# Editing a minibinder against a PadR family regulator

The target is a DNA-binding PadR family transcriptional regulator from Actinomycetes.

Target sequence: MGGGPRMTIPTRLVLEALVGASDRELYGVEIGELATLRSGTVHPILARLEGVGWLTSRWEEIDPQVEGRPPRRYYRLTAEGAVAARAALARAHRPAVAWLRPQVGET

Starting binder sequence: GPSLAERVARIFRREYGYVPELFLRLLAADDDDDDDDDDEDSSDARAIRALKIYANYAGDQGDADGWRIAQWLLDNL

Structure prediction before any mutation:
């Protein structure tokens, strides 16, 4: 593997959600809904993806006292992350070893 | 003296009424990704990481008290 984050099933689901929505920012609840994961599972994954430079994030620009709620953290794929995520997802869908194919055409 | 994680837990218990379960889980599960093991006692770093993740979670959940306490801790630790 090329040094990206570990491609556990939850990580793959988060990346699929982010790639599918790559034209907008999402916060953790939205990502969890798209990935069918609980927020407590999603947030550690987001932190790891940001730590490796695949995501960037920002706080929502609100005044919590006026709005009566805390700001949300919005995430998006970086340009590098979008490329790396698509490559990692493509690799996860390929056969691990092509030389183990059935004996078809081997002559 | 008490570890950073213990100080954080004490403040949450005092100000929030209990220690958030996500924070505790993240303290316990820092590992397998690098597997260089817990080569280093990075307990302070783990506590700060757990607290940052919890703050983002609390914001998403609309938990004003949890978010405010976490931000205060991050600013004052």
């Amino acid at each position: 593997m090329g040094g990206g984050p570990r491609m556990t099933i939850p990580t793959r689901l988060v990346l699929e959600a982010l790639v599918g929505a790559s034209d907008r920012e999402l916060y953790g609840v939205e990502i969890g809904e798209l990935a069918t994961l609980r927020s407590g599972t999603v947030h550690p994954i987001l932190a790891r993806l940001e730590g490796v430079g695949w995501l960037t994030s920002r706080w929502e620009e609100i005044d919590p006292q006026v709005e009566g709620r805390p700001p949300r953290r919005y995430y998006r794929l970086t340009a590098e992350g979008a490329v790396a995520a698509r490559a990692a997802l493509a690799r996860a869908h390929r056969p691990a070893v092509a030389w183990l194919r059935p004996q078809v055409g081997e002559t | 003296g008490p570890s950073l994680a213990e100080r954080v837990a004490r403040i949450f218990r005092r100000e929030y009424g209990y220690v958030p379960e996500l924070f505790l889980r993240l303290l316990a599960a820092d590992d397998d990704d690098d597997d260089d093991d817990d080569d280093e006692d990075s307990s302070d770093a783990r506590a700060i990481r757990a607290l940052k993740i919890y703050a983002n979670y609390a914001g998403d959940q609309g938990d004003a008290d949890g978010w405010r306490i976490a931000q205060w801790l991050l600013d004052n630790l």

All structures and binding effects described here are computed, not observed in experiments.

## Mutant 1

Asparagine in place of the binder's Asp60 is predicted to weaken binding greatly. In the starting design, our first reference, this helix 3 aspartate lies against target Tyr27, Gly28 and Val29, hydrogen-bonding to the backbone of the latter two and to His43. Asparagine keeps no stable contact, and the binder sits differently. A carboxylate probably suits these backbone NH groups better than a neutral amide does.

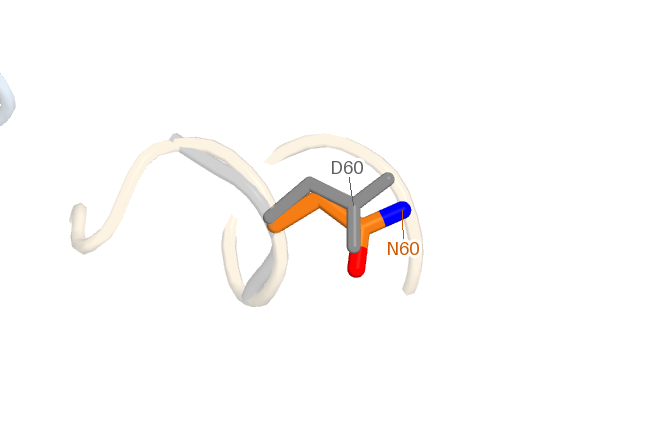
Asparagine (orange) in place of Asp60 (gray), with the old binder overlaid on the new pose and no target residue (blue elsewhere) near enough to draw. Dashes in these pictures mark polar contacts in a single prediction; only those that persist from model to model count as bonds in the text.

## Mutant 2

With aspartate in place of Asn56 and tyrosine in place of Trp67, binding would probably be severely compromised. Asn56 touches target Arg73 and hydrogen-bonds to Tyr75, while Trp67 rests on target Trp59, Pro70 and Pro71. No reliable complex emerges. A smaller ring may cover that nonpolar patch poorly, but either edit could be responsible.

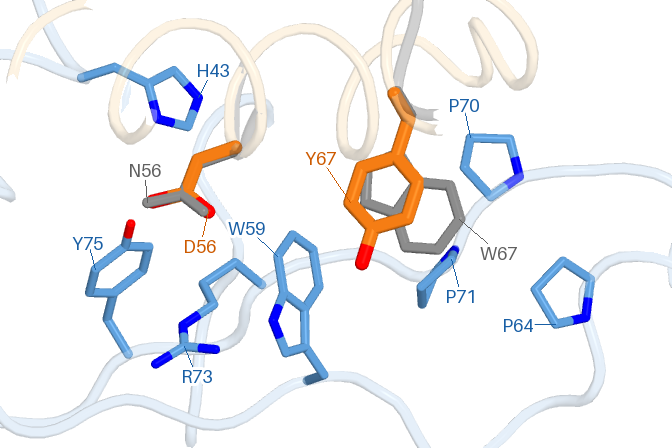
Tyr67 and Asp56 on the reference pose, near target Trp59, Pro70, Arg73 and Tyr75.

## Mutant 3

Valines in place of Ile53 and Ala64 probably leave the binder holding the target far less tightly. Ile53 fits against target His43, Pro44 and Ala47, whereas Ala64 grazes target Pro70. The mutant's placement is uncertain, but shortening one side chain may loosen packing, and branching the other may strain helix 4.

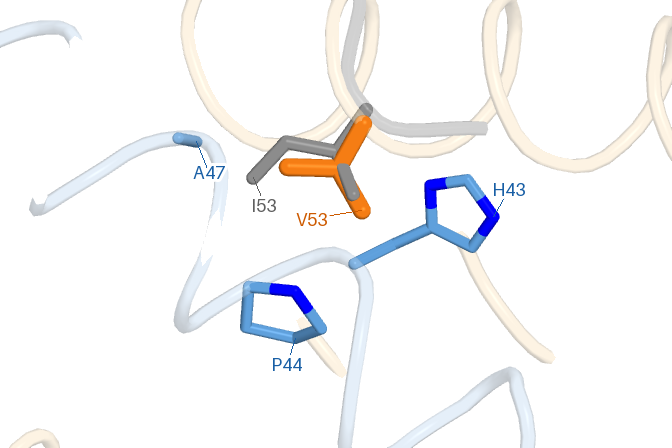
Valine in place of Ile53, beside target His43, Pro44 and Ala47.

## Mutant 4

Putting phenylalanine in place of Leu22, valine in place of Ala58, histidine in place of Gly59 and arginine in place of Ala64 badly hurts predicted binding. Leu22 skims target Gly40, and the other three border the target's Pro70 loop. Larger residues may crowd that loop, though there is no dependable model to confirm it.

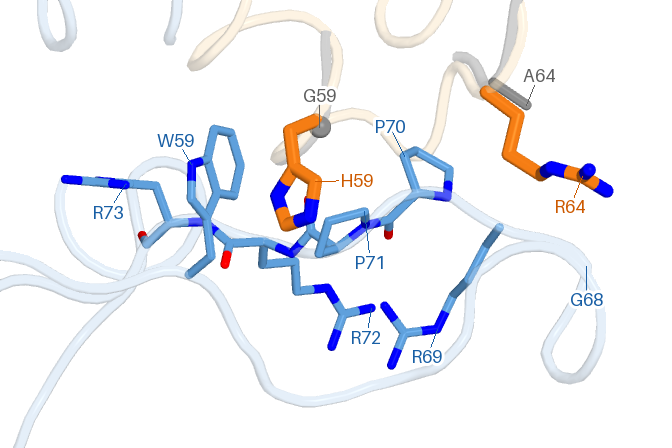
Arg64 and His59 on the reference pose, along target Gly68 to Arg73.

## Mutant 5

Alanine in place of Leu22, glutamates in place of Asp32 and Asp63, and glycine in place of Ala55 are expected to weaken binding sharply. Asp32 forms a salt bridge with target Arg6; binder residues 22, 55 and 63 brush target Gly40, Trp59 and Pro70, respectively. The mutant finds no convincing fit, perhaps partly because glycine destabilizes helix 3.

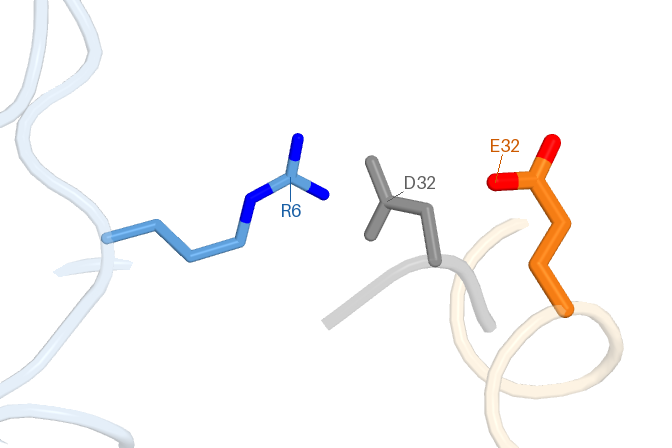
Glutamate in place of Asp32 on the reference pose, near target Arg6.

## Mutant 6

If phenylalanine alone were put in place of Leu22, binding would probably improve. The ring extends from helix 2 to lie against target Gly40, which leucine hardly reaches. Glycine leaves its backbone exposed, plausibly offering a seat for a flat ring. The gain comes although binder Arg25 loses its hydrogen bond to that glycine, and binder Leu26 and Ile53 lose their packing against target Pro44. This mutant becomes the reference.

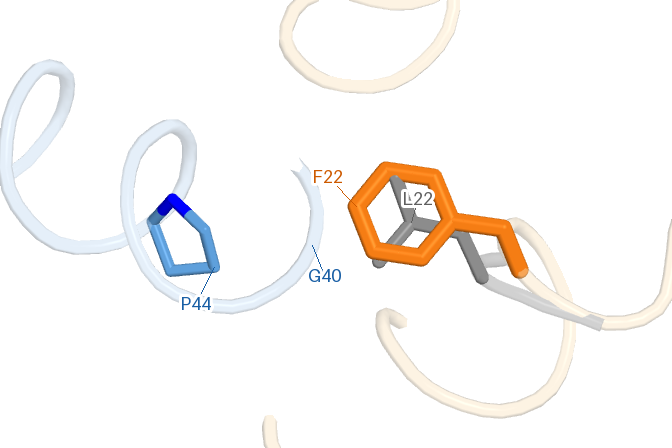
Phenylalanine in place of Leu22, beside target Gly40 and Pro44.

## Mutant 7

Methionine in place of Ala29 and serine in place of Asn56 probably make the binder grip more tightly. The flexible, nonpolar methionine reaches from a loop to target Pro44, where alanine has no lasting contact. Serine stays against target Arg73 but gives up the hydrogen bond to Tyr75, and binder Ala55 settles onto target Trp59. Neither edit can be credited alone, and both enter the reference.

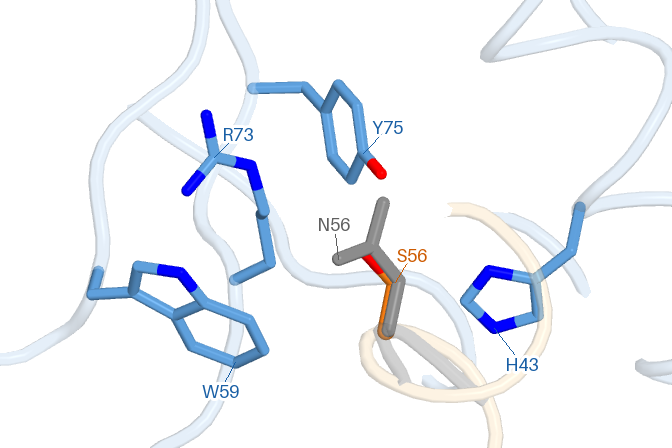
Serine in place of Asn56, among target His43, Trp59, Arg73 and Tyr75.

## Mutant 8

Introducing glutamates in place of Asp32 and Ala55 greatly hurts modelled binding. Asp32 has no regular target partner in this reference, but Ala55 sits against target Trp59. A long, charged side chain likely fits poorly against that ring, although the mutant's contacts remain unresolved.

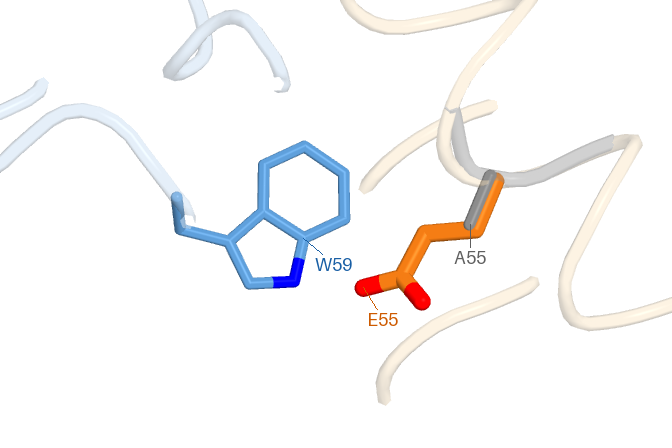
Glutamate in place of Ala55 on the reference pose, beside target Trp59.

## Mutant 9

Leucine in place of Phe22, tryptophan in place of Tyr57, methionine in place of Gly59 and glutamate in place of Asp63 are predicted to weaken binding severely. No trustworthy arrangement results. The favorable ring over target Gly40 is gone, and added bulk may disturb Tyr57's site at target Ser39 and His43, or the light contacts of binder residues 59 and 63 with target Pro70.

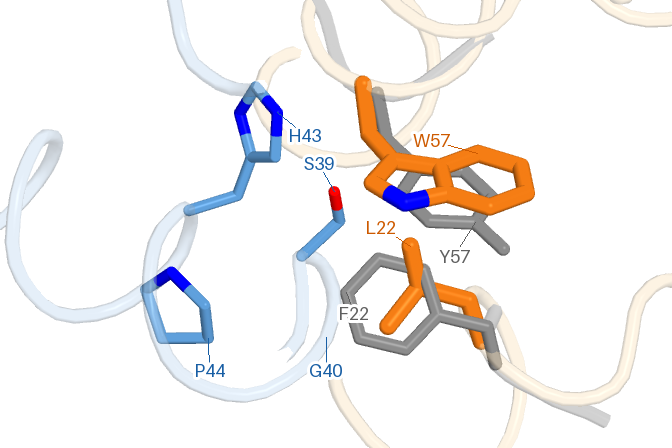
Trp57 and Leu22 on the reference pose, near target Ser39, Gly40, His43 and Pro44.

## Mutant 10

With asparagine in place of Ile53 and valine in place of Asp60, binding would probably suffer greatly. Asparagine brings a polar group to the packing site at target His43 and Ala47, while valine's side chain cannot hydrogen-bond to target Gly28, Val29 or His43. Either mismatch could explain the lack of a well-defined complex.

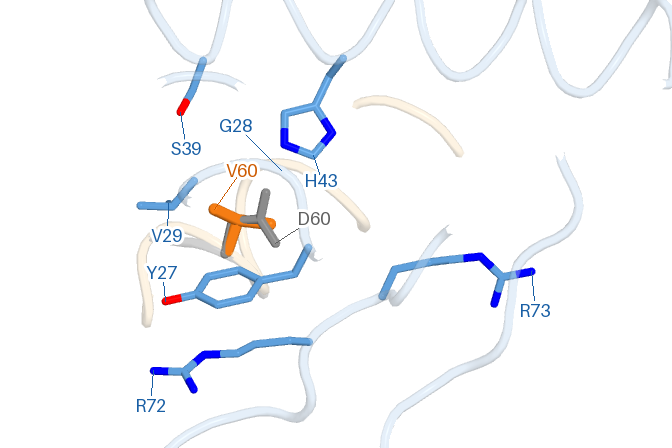
Valine in place of Asp60 on the reference pose, facing target Tyr27, Gly28, Val29 and His43.

## Mutant 11

Leucine in place of Arg25, tryptophan in place of Ile53, lysine in place of Gly59 and arginine in place of Gln61 probably leave binding much looser. The mutant cannot be placed reliably. Tryptophan may overfill the space beside target His43 and Ala47, and arginine may not reproduce Gln61's hydrogen bond to target Ser39.

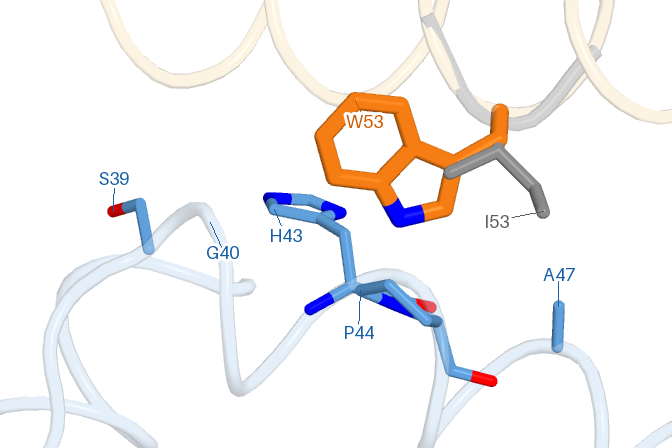
Tryptophan in place of Ile53 on the reference pose, near target His43, Pro44 and Ala47.

## Mutant 12

Putting threonine in place of Tyr57 and valine in place of Ala64 hurts computed binding badly. Threonine keeps contact with target His43 but not Ser39, while valine gains target Arg69 and Pro70. The binder shifts, costing Asp60 its packing against target Tyr27 and Gln61 its hydrogen bond to target Ser39. The new contacts apparently cannot repay these losses.

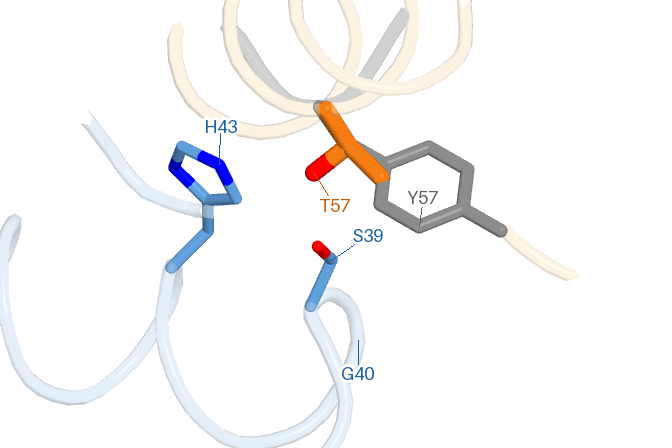
Threonine in place of Tyr57, beside target Ser39, Gly40 and His43.

## Mutant 13

Phenylalanine in place of Tyr57, aspartate in place of Ala58, asparagine in place of Gly59 and histidine in place of Gln61 are expected to weaken binding greatly. These edits alter both partners of target Ser39 and enlarge residues beside target Pro70. Without a credible bound structure, the cause stays open.

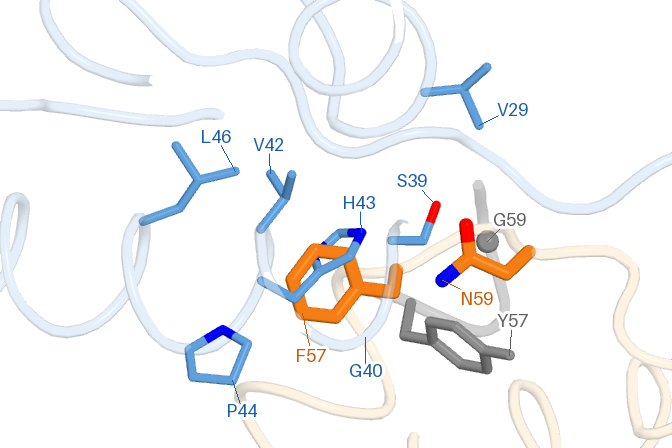
Phe57 and Asn59 on the reference pose, with target Val29, Ser39, Gly40 and His43.

## Mutant 14

With asparagine in place of Tyr57, methionine in place of Ala58 and tyrosines in place of Trp67 and Gln71, binding would probably be heavily compromised. The modelled complex is doubtful. Shrinking binder residues 57 and 67 may sacrifice aromatic packing both at target Ser39 and His43 and at target Trp59, Pro70 and Pro71.

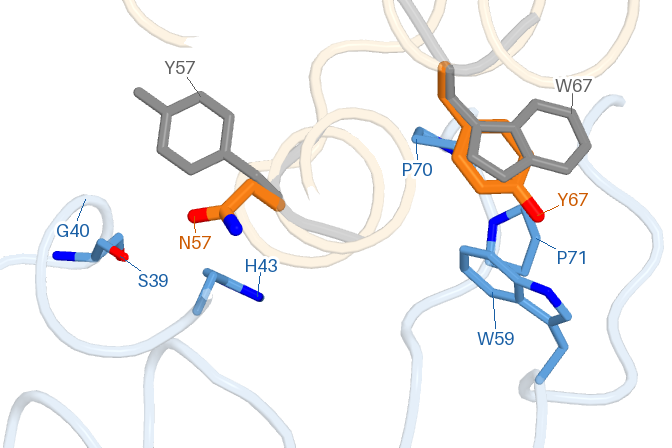
Tyr67 and Asn57 on the reference pose, near target Ser39, His43, Trp59 and Pro70.

## Mutant 15

Leucine in place of Ser3, aspartate in place of Glu15, arginine in place of Tyr18 and glutamate in place of Asp32 probably tighten binding. None of these positions touches the target consistently, before or after, so contacts do not explain the gain. All four edits join the reference. Tolerance of Glu32 here points to Glu55 as the likelier problem in mutant 8.

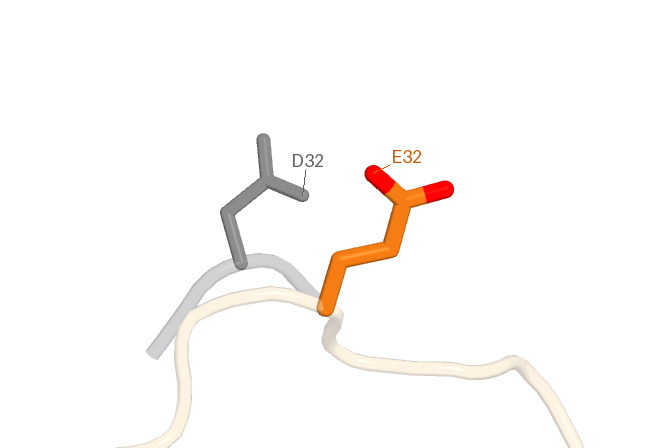
Glutamate in place of Asp32, with the old binder overlaid on the new pose and no target residue near enough to draw.

## Mutant 16

Introducing phenylalanines in place of Met29 and Trp67, histidine in place of Ser56 and serine in place of Asp63 severely hurts predicted binding. No clear binding mode remains. Rigid rings may fit poorly where Met29 meets target Pro44 and Ser56 meets target Arg73, and Phe67 offers less surface to target Trp59, Pro70 and Pro71.

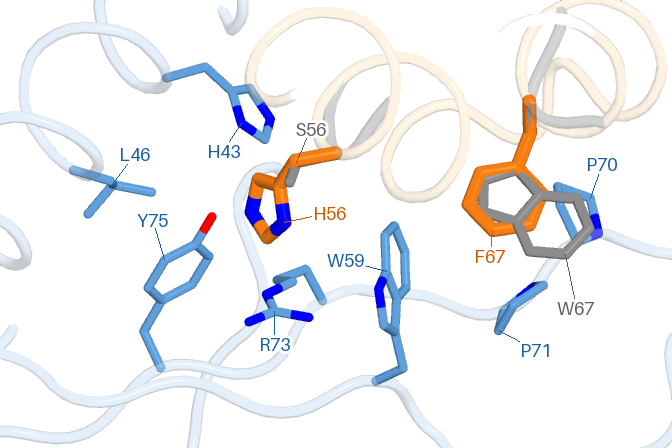
His56 and Phe67 on the reference pose, near target Trp59, Pro70, Pro71 and Arg73.

## What the predictions favor

The best design is mutant 15, which carries the edits of mutants 6 and 7 and is predicted to bind far better than the start.

Final binder sequence: GPLLAERVARIFRRDYGRVPEFFLRLLAMDDEDDDDDDDEDSSDARAIRALKIYASYAGDQGDADGWRIAQWLLDNL

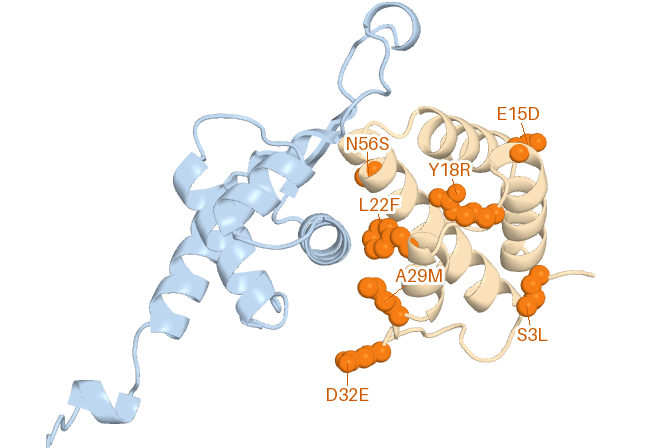
The final complex, with the target pale blue, the binder pale orange and side chains that differ from the start as orange spheres.

The predictions favor an interface built on binder helix 3. Its clearest requirement is the carboxylate of Asp60, hydrogen-bonded to target His43 and the backbone of Gly28 and Val29. Along the target helix from Ser39 to Ala47, the binder supplies aliphatic Ile53, aromatic Tyr57 and hydrogen-bonding Gln61. Its small Ala55 and Ser56 fit against target Trp59 and Arg73, respectively.

Around this core, the models favor an aromatic ring at binder position 22 over target Gly40 and Pro44. They also retain flexible Met29 against that proline and broad Trp67 across target Trp59, Pro70 and Pro71.

They disfavor neutralizing binder Asp60 and, less certainly because those edits come in groups, adding charge at position 55, enlarging Ala58 or Gly59, or replacing Ile53, Tyr57, Gln61 or Trp67.